A loop glutamate sits at the heart of this site on the antibiotic biosynthesis monooxygenase from Cytophagales, and the starting nanobody surrounds it with both framework and CDR side chains. Everything said here about binding comes from computed structures and computed outcomes, with nothing measured.

Target sequence: MITRIVKMYFSEETAPLFLEIFEKHKVAIRNFPGCSHLQLVKEMDVPNCYCTVSRWDRQQSLENYRDSELFITVWRQVKPLFIRKTDAFSLEDFITVA

Starting nanobody: QVQLVESGGGSVQAGGSLRLSCAASGSTSGIFVNGWYRQAPGKQRELVAAITSNGRTNYADFVKGRFTISRDNAKNTVYLQMNSLKPEDTAVYYCKALKRPYDDDYSPEEYWGQGTQVTVSS

The two are predicted to dock like this:
Amino acid sequence: MITRIVKMYFSEETAPLFLEIFEKHKVAIRNFPGCSHLQLVKEMDVPNCYCTVSRWDRQQSLENYRDSELFITVWRQVKPLFIRKTDAFSLEDFITVA
Amino acid sequence: QVQLVESGGGSVQAGGSLRLSCAASGSTSGIFVNGWYRQAPGKQRELVAAITSNGRTNYADFVKGRFTISRDNAKNTVYLQMNSLKPEDTAVYYCKALKRPYDDDYSPEEYWGQGTQVTVSS
Repeated sequence: MITRIVKMYFSEETAPLFLEIFEKHKVAIRNFPGCSHLQLVKEMDVPNCYCTVSRWDRQQSLENYRDSELFITVWRQVKPLFIRKTDAFSLEDFITVA
Repeated sequence: QVQLVESGGGSVQAGGSLRLSCAASGSTSGIFVNGWYRQAPGKQRELVAAITSNGRTNYADFVKGRFTISRDNAKNTVYLQMNSLKPEDTAVYYCKALKRPYDDDYSPEEYWGQGTQVTVSS
């Protein structure tokens, strides 16, 4: 199980435009093969900073998403809205406490 | 360096219309977002509308379909068409531009106009 974290930084002007794009595509992303979780969170104390938290059954499923027409269409719209380089990384399950 | 100059402000009766203009001059290549803000006396400056270089627009909730932001690329000018004006729209209106000097530069330059007064009387 892979957790993908993508942290994005927007201006006051561009954050609402990102939220519209996310709203339009969130269900398609959540239903992409291998995706079991999709959440959008806000960074506390950093204005207009949003982070997606997604979970994938395996690395190949995440790679298939990132190569997909869906991802390319969304990213082409979102990337021009950034005011700071994204922080993004993948995490592999290690120890889980129930 | 970018200079922004607002025009089109003035006094109007409630229900009236005004069209604000924001002319950009200087090194305007790389502007990727334009915005209109307003500030009433004793209030915080607030975003009214924004437009990206590819034409996507965003409006504050209080606009409620009354205002339209647009851009004329040939004139380097951004407009705010304000219809159905209300006394609560009375404020100084400022235009803003965000400029990205290079394609992979994530640290945009911020430019502001000097403002134009809009007064809406009952």

Numbering runs sequentially along each chain, without an antibody scheme. The glutamate is target E13, which forms a salt bridge with binder K96, accepts a hydrogen bond from binder Y37, and lies against binder V33, L47 and A50. Nearby, CDR2 faces the target's helices around L17 and Q77, while CDR3 follows target residues P80 to K85. Each candidate is made from, and compared with, the best design so far, called the template. All replacements are in the binder.

## Candidate 1: R100F

R100F in CDR3 is computed to be unfavorable. The arginine donates hydrogen bonds to the backbone of target P80 and F82, which a phenyl ring cannot do. That loss may explain why the candidate cannot be placed reliably on the target. R100 stays.

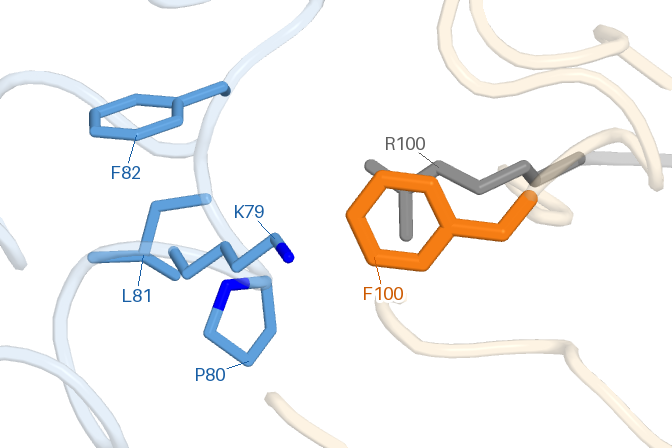
R100F beside target K79, P80, L81 and F82, with the old side chain in gray, the new one in orange and target residues in blue. Dashes in these pictures mark polar contacts in a single prediction; only those that persist from model to model count as bonds in the text.

## Candidate 2: T52I

The CDR2 replacement T52I is computed to be favorable and enters the template. Threonine only grazes target L17 and L81, whereas isoleucine nestles against both, and binder F32 gains contact with target I83. A larger, wholly nonpolar side chain probably suits these leucines better than a hydroxyl.

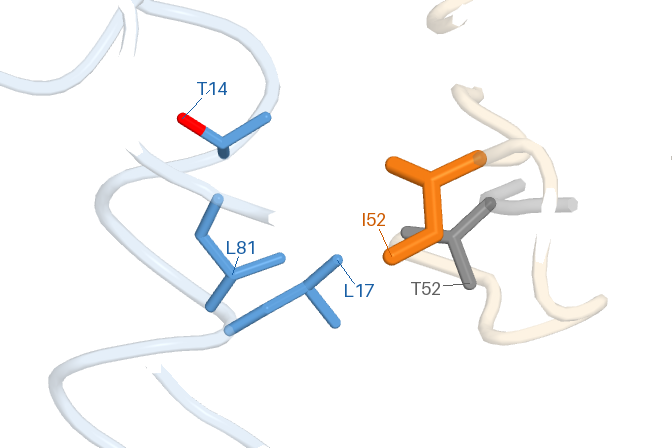
T52I with target T14, L17 and L81.

## Candidate 3: A50S and P108E

Together, A50S in CDR2 and P108E in CDR3 are computed to be strongly unfavorable, and both are dropped. In the template, A50 lies against target E13 and P108 against target I83; the candidate has no dependable placement. Both replacements make close contacts more polar, but their effects cannot be separated.

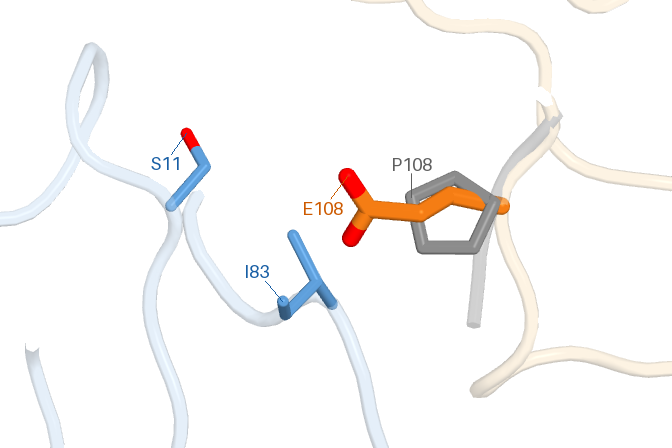
P108E, overlaid on the template's pose, with target S11 and I83.

## Candidate 4: Y106L

Y106L in CDR3 yields a new template, as it is computed to be favorable. The tyrosine, which lay against target F82, R84 and K85 at the start, by now only brushes target I83, and leucine does the same. Elsewhere, binder N58 gains a hydrogen bond to the backbone of target E13, so the benefit may be indirect.

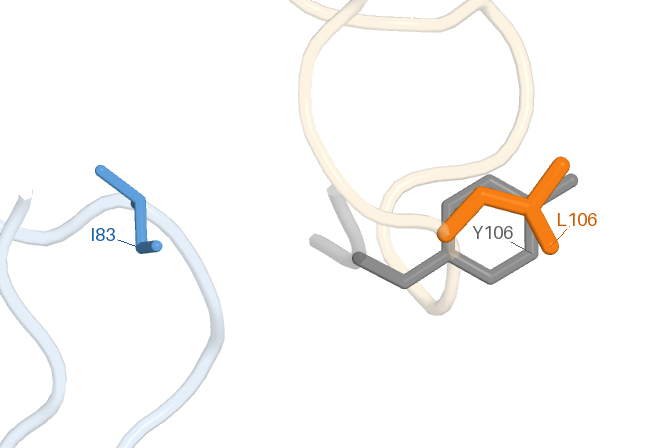
Y106L with target I83.

## Candidate 5: L98E and L106D

The CDR3 pair L98E and L106D is computed to be strongly unfavorable and is discarded. L98 lightly touches target S11 and E13, and L106 target I83. With acids in their place, the binding mode is uncertain. Repulsion from E13 or lost nonpolar surface could contribute, though neither replacement is tested alone.

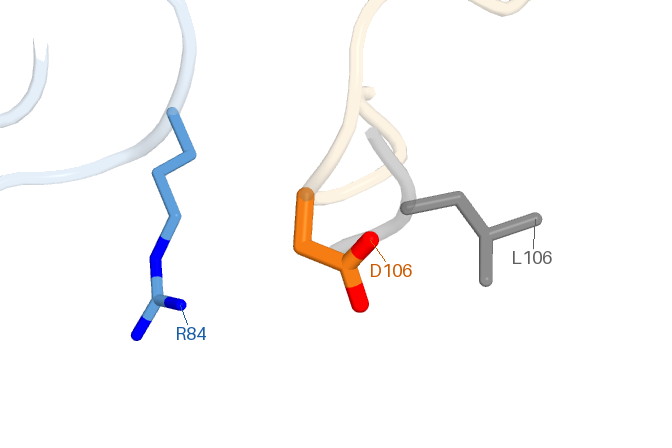
L106D, overlaid on the template's pose, with target R84.

## Candidate 6: N58D and R100S

Combining N58D in CDR2 with R100S in CDR3 is computed to be highly unfavorable, so the template stands. N58 bonds to the backbone of target E13 and rests on target L17, while R100 bonds to the backbone of target P80 and F82. No trustworthy complex emerges for the candidate. Aspartate lacks the amide's donor group and serine lacks arginine's reach, so either could be responsible.

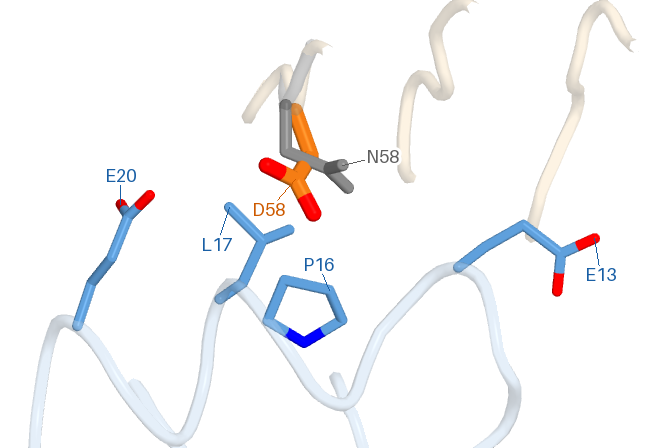
N58D, overlaid on the template's pose, with target E13, P16, L17 and E20.

## Candidate 7: D105T

D105T in CDR3 is computed to be favorable and is carried forward. The aspartate has no persistent target contact, and threonine just reaches target R84. Neighboring binder D104, however, gains a backbone-to-backbone hydrogen bond with target K85. Threonine's preference for extended conformations may help align the two chains.

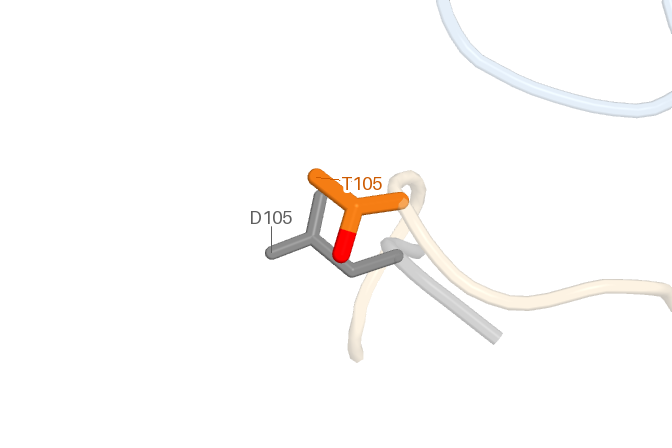
D105T, with no target residue close enough to draw.

## Candidate 8: T57V

For T57V in CDR2, the computed effect is neutral, and T57 is retained. Both side chains only skim target L17, suggesting that the hydroxyl matters little. Binder L47 loses contact with target E12, at no evident cost.

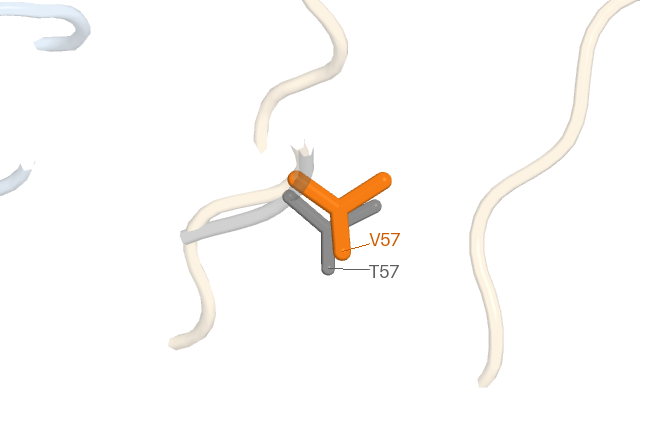
T57V, with no target residue near enough to show.

## Candidate 9: R56L and P101R

R56L in CDR2 and P101R in CDR3 are jointly computed to be favorable, and both join the template. R56 lies against target I21 and hydrogen-bonds to target Q77; leucine gives these up for light contact with target L17 and L81. Position 101 has no lasting target contact before or after. Leucine plausibly suits the nonpolar patch, but the contacts do not clearly explain the gain, and neither replacement can be credited alone.

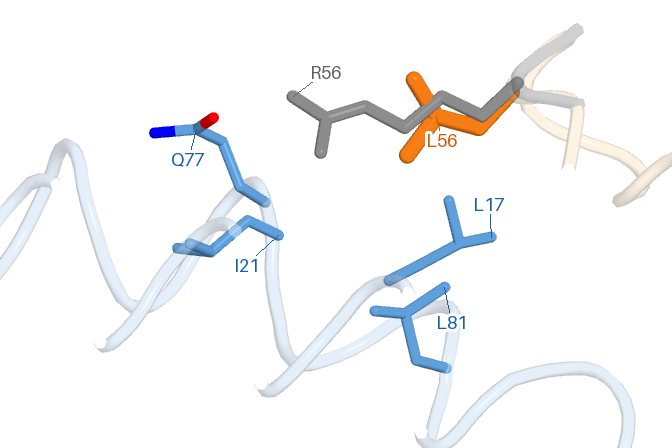
R56L with target L17, I21, Q77 and L81.

## Candidate 10: V33E and R100K

V33E in CDR1 with R100K in CDR3 is computed to be strongly unfavorable, and neither is kept. The candidate's position on the target is unresolved. V33 lies against target E13, where another carboxylate would probably be repelled. Lysine preserves the charge of R100 but may not reproduce its bonds to the backbone of target P80 and F82. The share of each is unknown.

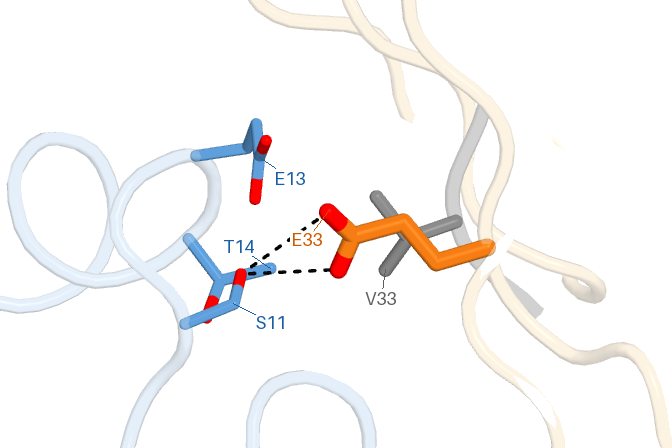
V33E with target S11, E13 and T14.

## Candidate 11: T57E

T57E in CDR2 is computed to make no real difference, leaving the template as it is. Glutamate, like threonine and valine, makes only glancing contact with target L17. This tolerance suggests a peripheral position.

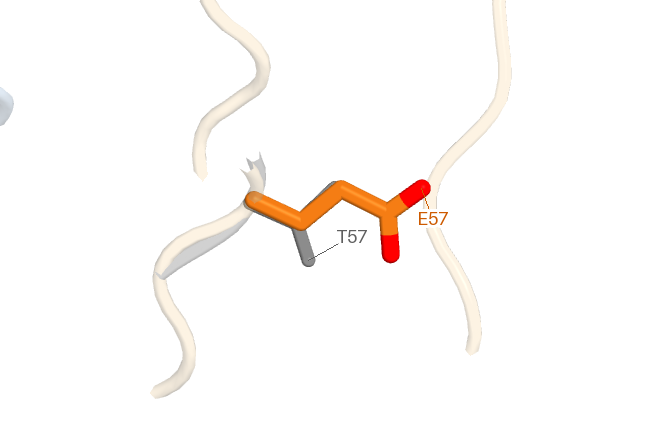
T57E, with no target residue within drawing distance.

## Candidate 12: V33A

Shortening a CDR1 side chain with V33A is computed to be unfavorable. Valine fits against target E13, while alanine makes no steady contact with the target. Valine's branched side chain seems necessary to fill this space, and it stays.

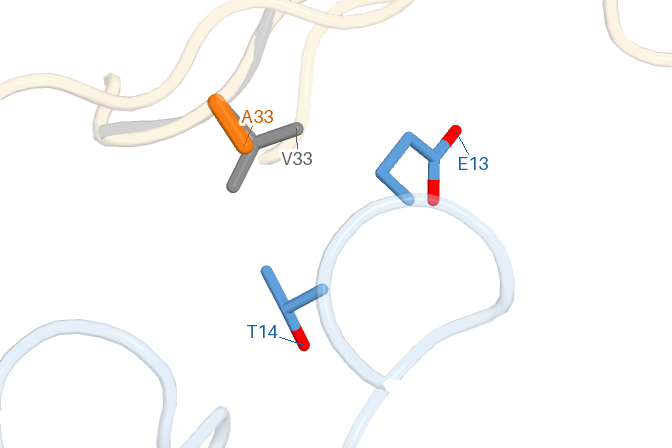
V33A with target E13 and T14.

## Candidate 13: V33K and N58K

The pairing of V33K in CDR1 and N58K in CDR2 is computed to be highly unfavorable and is set aside. In the template, V33 contacts target E13, and N58 bonds to that residue's backbone while lying against target P16 and L17. The candidate cannot be positioned with confidence. Although lysines complement an acidic loop in charge, one or both may be too long for these close quarters.

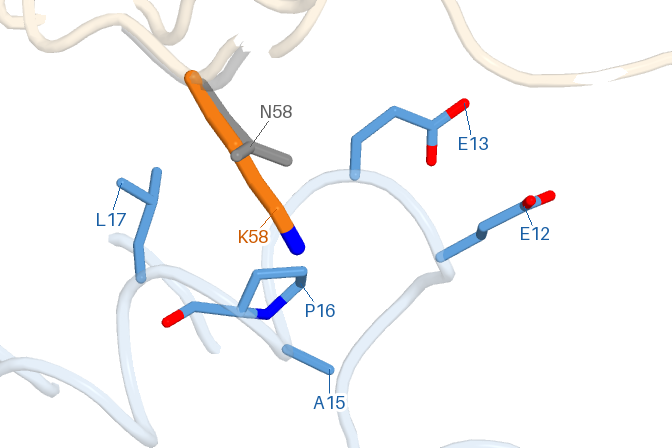
N58K, overlaid on the template's pose, with target E12, E13, A15, P16 and L17.

## Candidate 14: S107Q

S107Q in CDR3 is computed to be neutral and is not adopted. Serine grazes target R84, and glutamine grazes both that residue and target I83. The extra length apparently adds little without a firm contact.

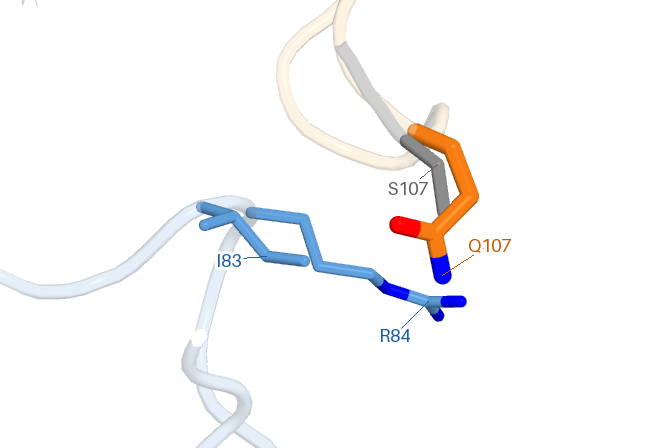
S107Q with target I83 and R84.

## Candidate 15: K96F

On its own, K96F in CDR3 is computed to be strongly unfavorable, so K96 remains. The lysine lies alongside target E13 and forms a salt bridge with it. With phenylalanine, the nanobody adopts a different pose, with the ring against target R76. The charge pair therefore appears to help set the binding orientation.

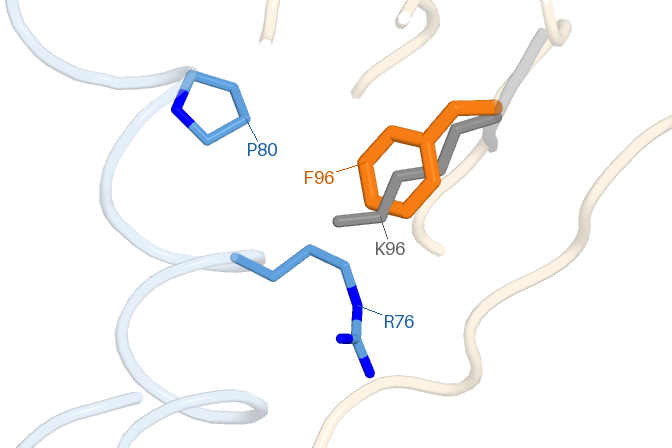
K96F with target R76 and P80, the template overlaid on the candidate's pose.

## Candidate 16: D104Q

The computed outcome of D104Q in CDR3 is essentially unchanged, and D104 is kept. Glutamine loses the aspartate's close fit against target K85 but preserves the backbone-to-backbone hydrogen bond, which seems to matter more than the charge.

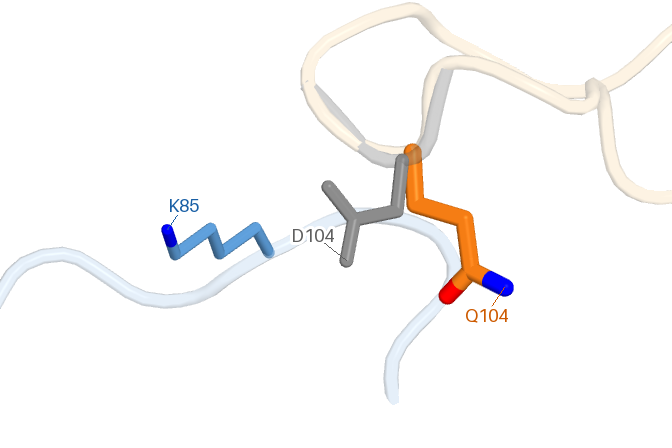
D104Q with target K85.

## Candidate 17: D104S

D104S, at the same position, is computed to be neutral and leaves the template intact. Serine also gives up the close fit against target K85 while keeping the backbone bond, again suggesting that the main chain does the work.

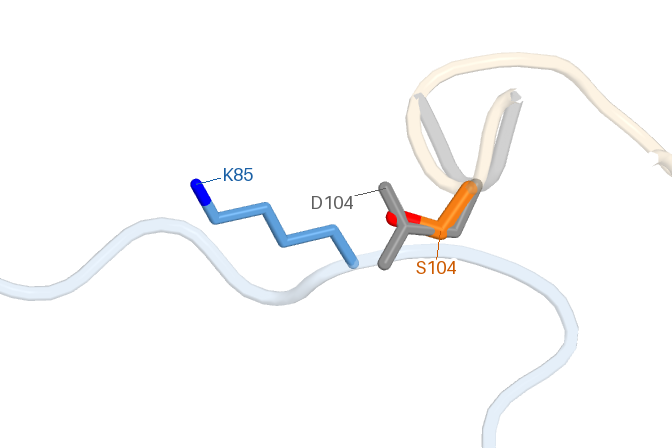
D104S with target K85.

## What the predictions favor

The best design overall is candidate 9, carrying T52I, R56L, P101R, D105T and Y106L. It is computed to be far more favorable than the start, with a confidently predicted interface.

Final nanobody: QVQLVESGGGSVQAGGSLRLSCAASGSTSGIFVNGWYRQAPGKQRELVAAIISNGLTNYADFVKGRFTISRDNAKNTVYLQMNSLKPEDTAVYYCKALKRRYDDTLSPEEYWGQGTQVTVSS

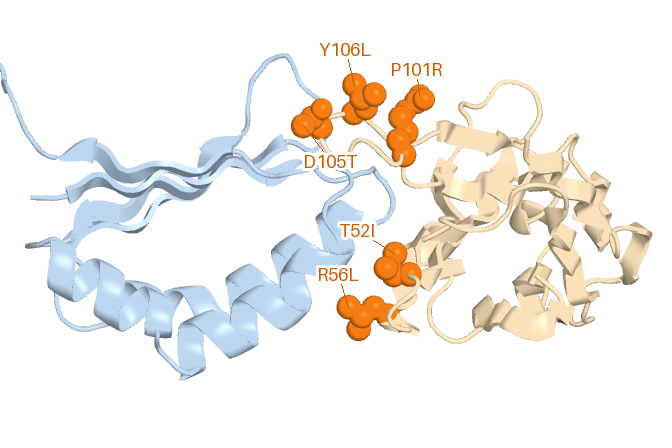
The final complex, with the target in pale blue, the binder in pale orange and side chains that differ from the start as orange spheres.

The predictions favor a snug pocket around target E13: a positive partner at binder K96, a hydrogen-bond donor at Y37 that also reaches target E12, and nonpolar walls from V33, L47 and A50. Binder N58 adds an amide that bonds to the E13 backbone and covers target P16 and L17.

Beside the pocket, they favor a branched nonpolar residue, binder I52, against target T14, L17 and L81. Binder F32 and P108 cover target I83, and binder N54 rests on target P80. The target's backbone supplies further anchors, with binder R100 bonding to P80 and F82 and the main chain of binder residue 104 pairing with K85. Binder positions 57, 104 and 107 tolerate the side chains tried.

The clearest things to avoid are phenylalanine in place of K96 or R100, and shrinking V33 to alanine. New charges at binder positions 33, 58, 98, 106 and 108 are also predicted to be risky, although that evidence comes only from paired replacements.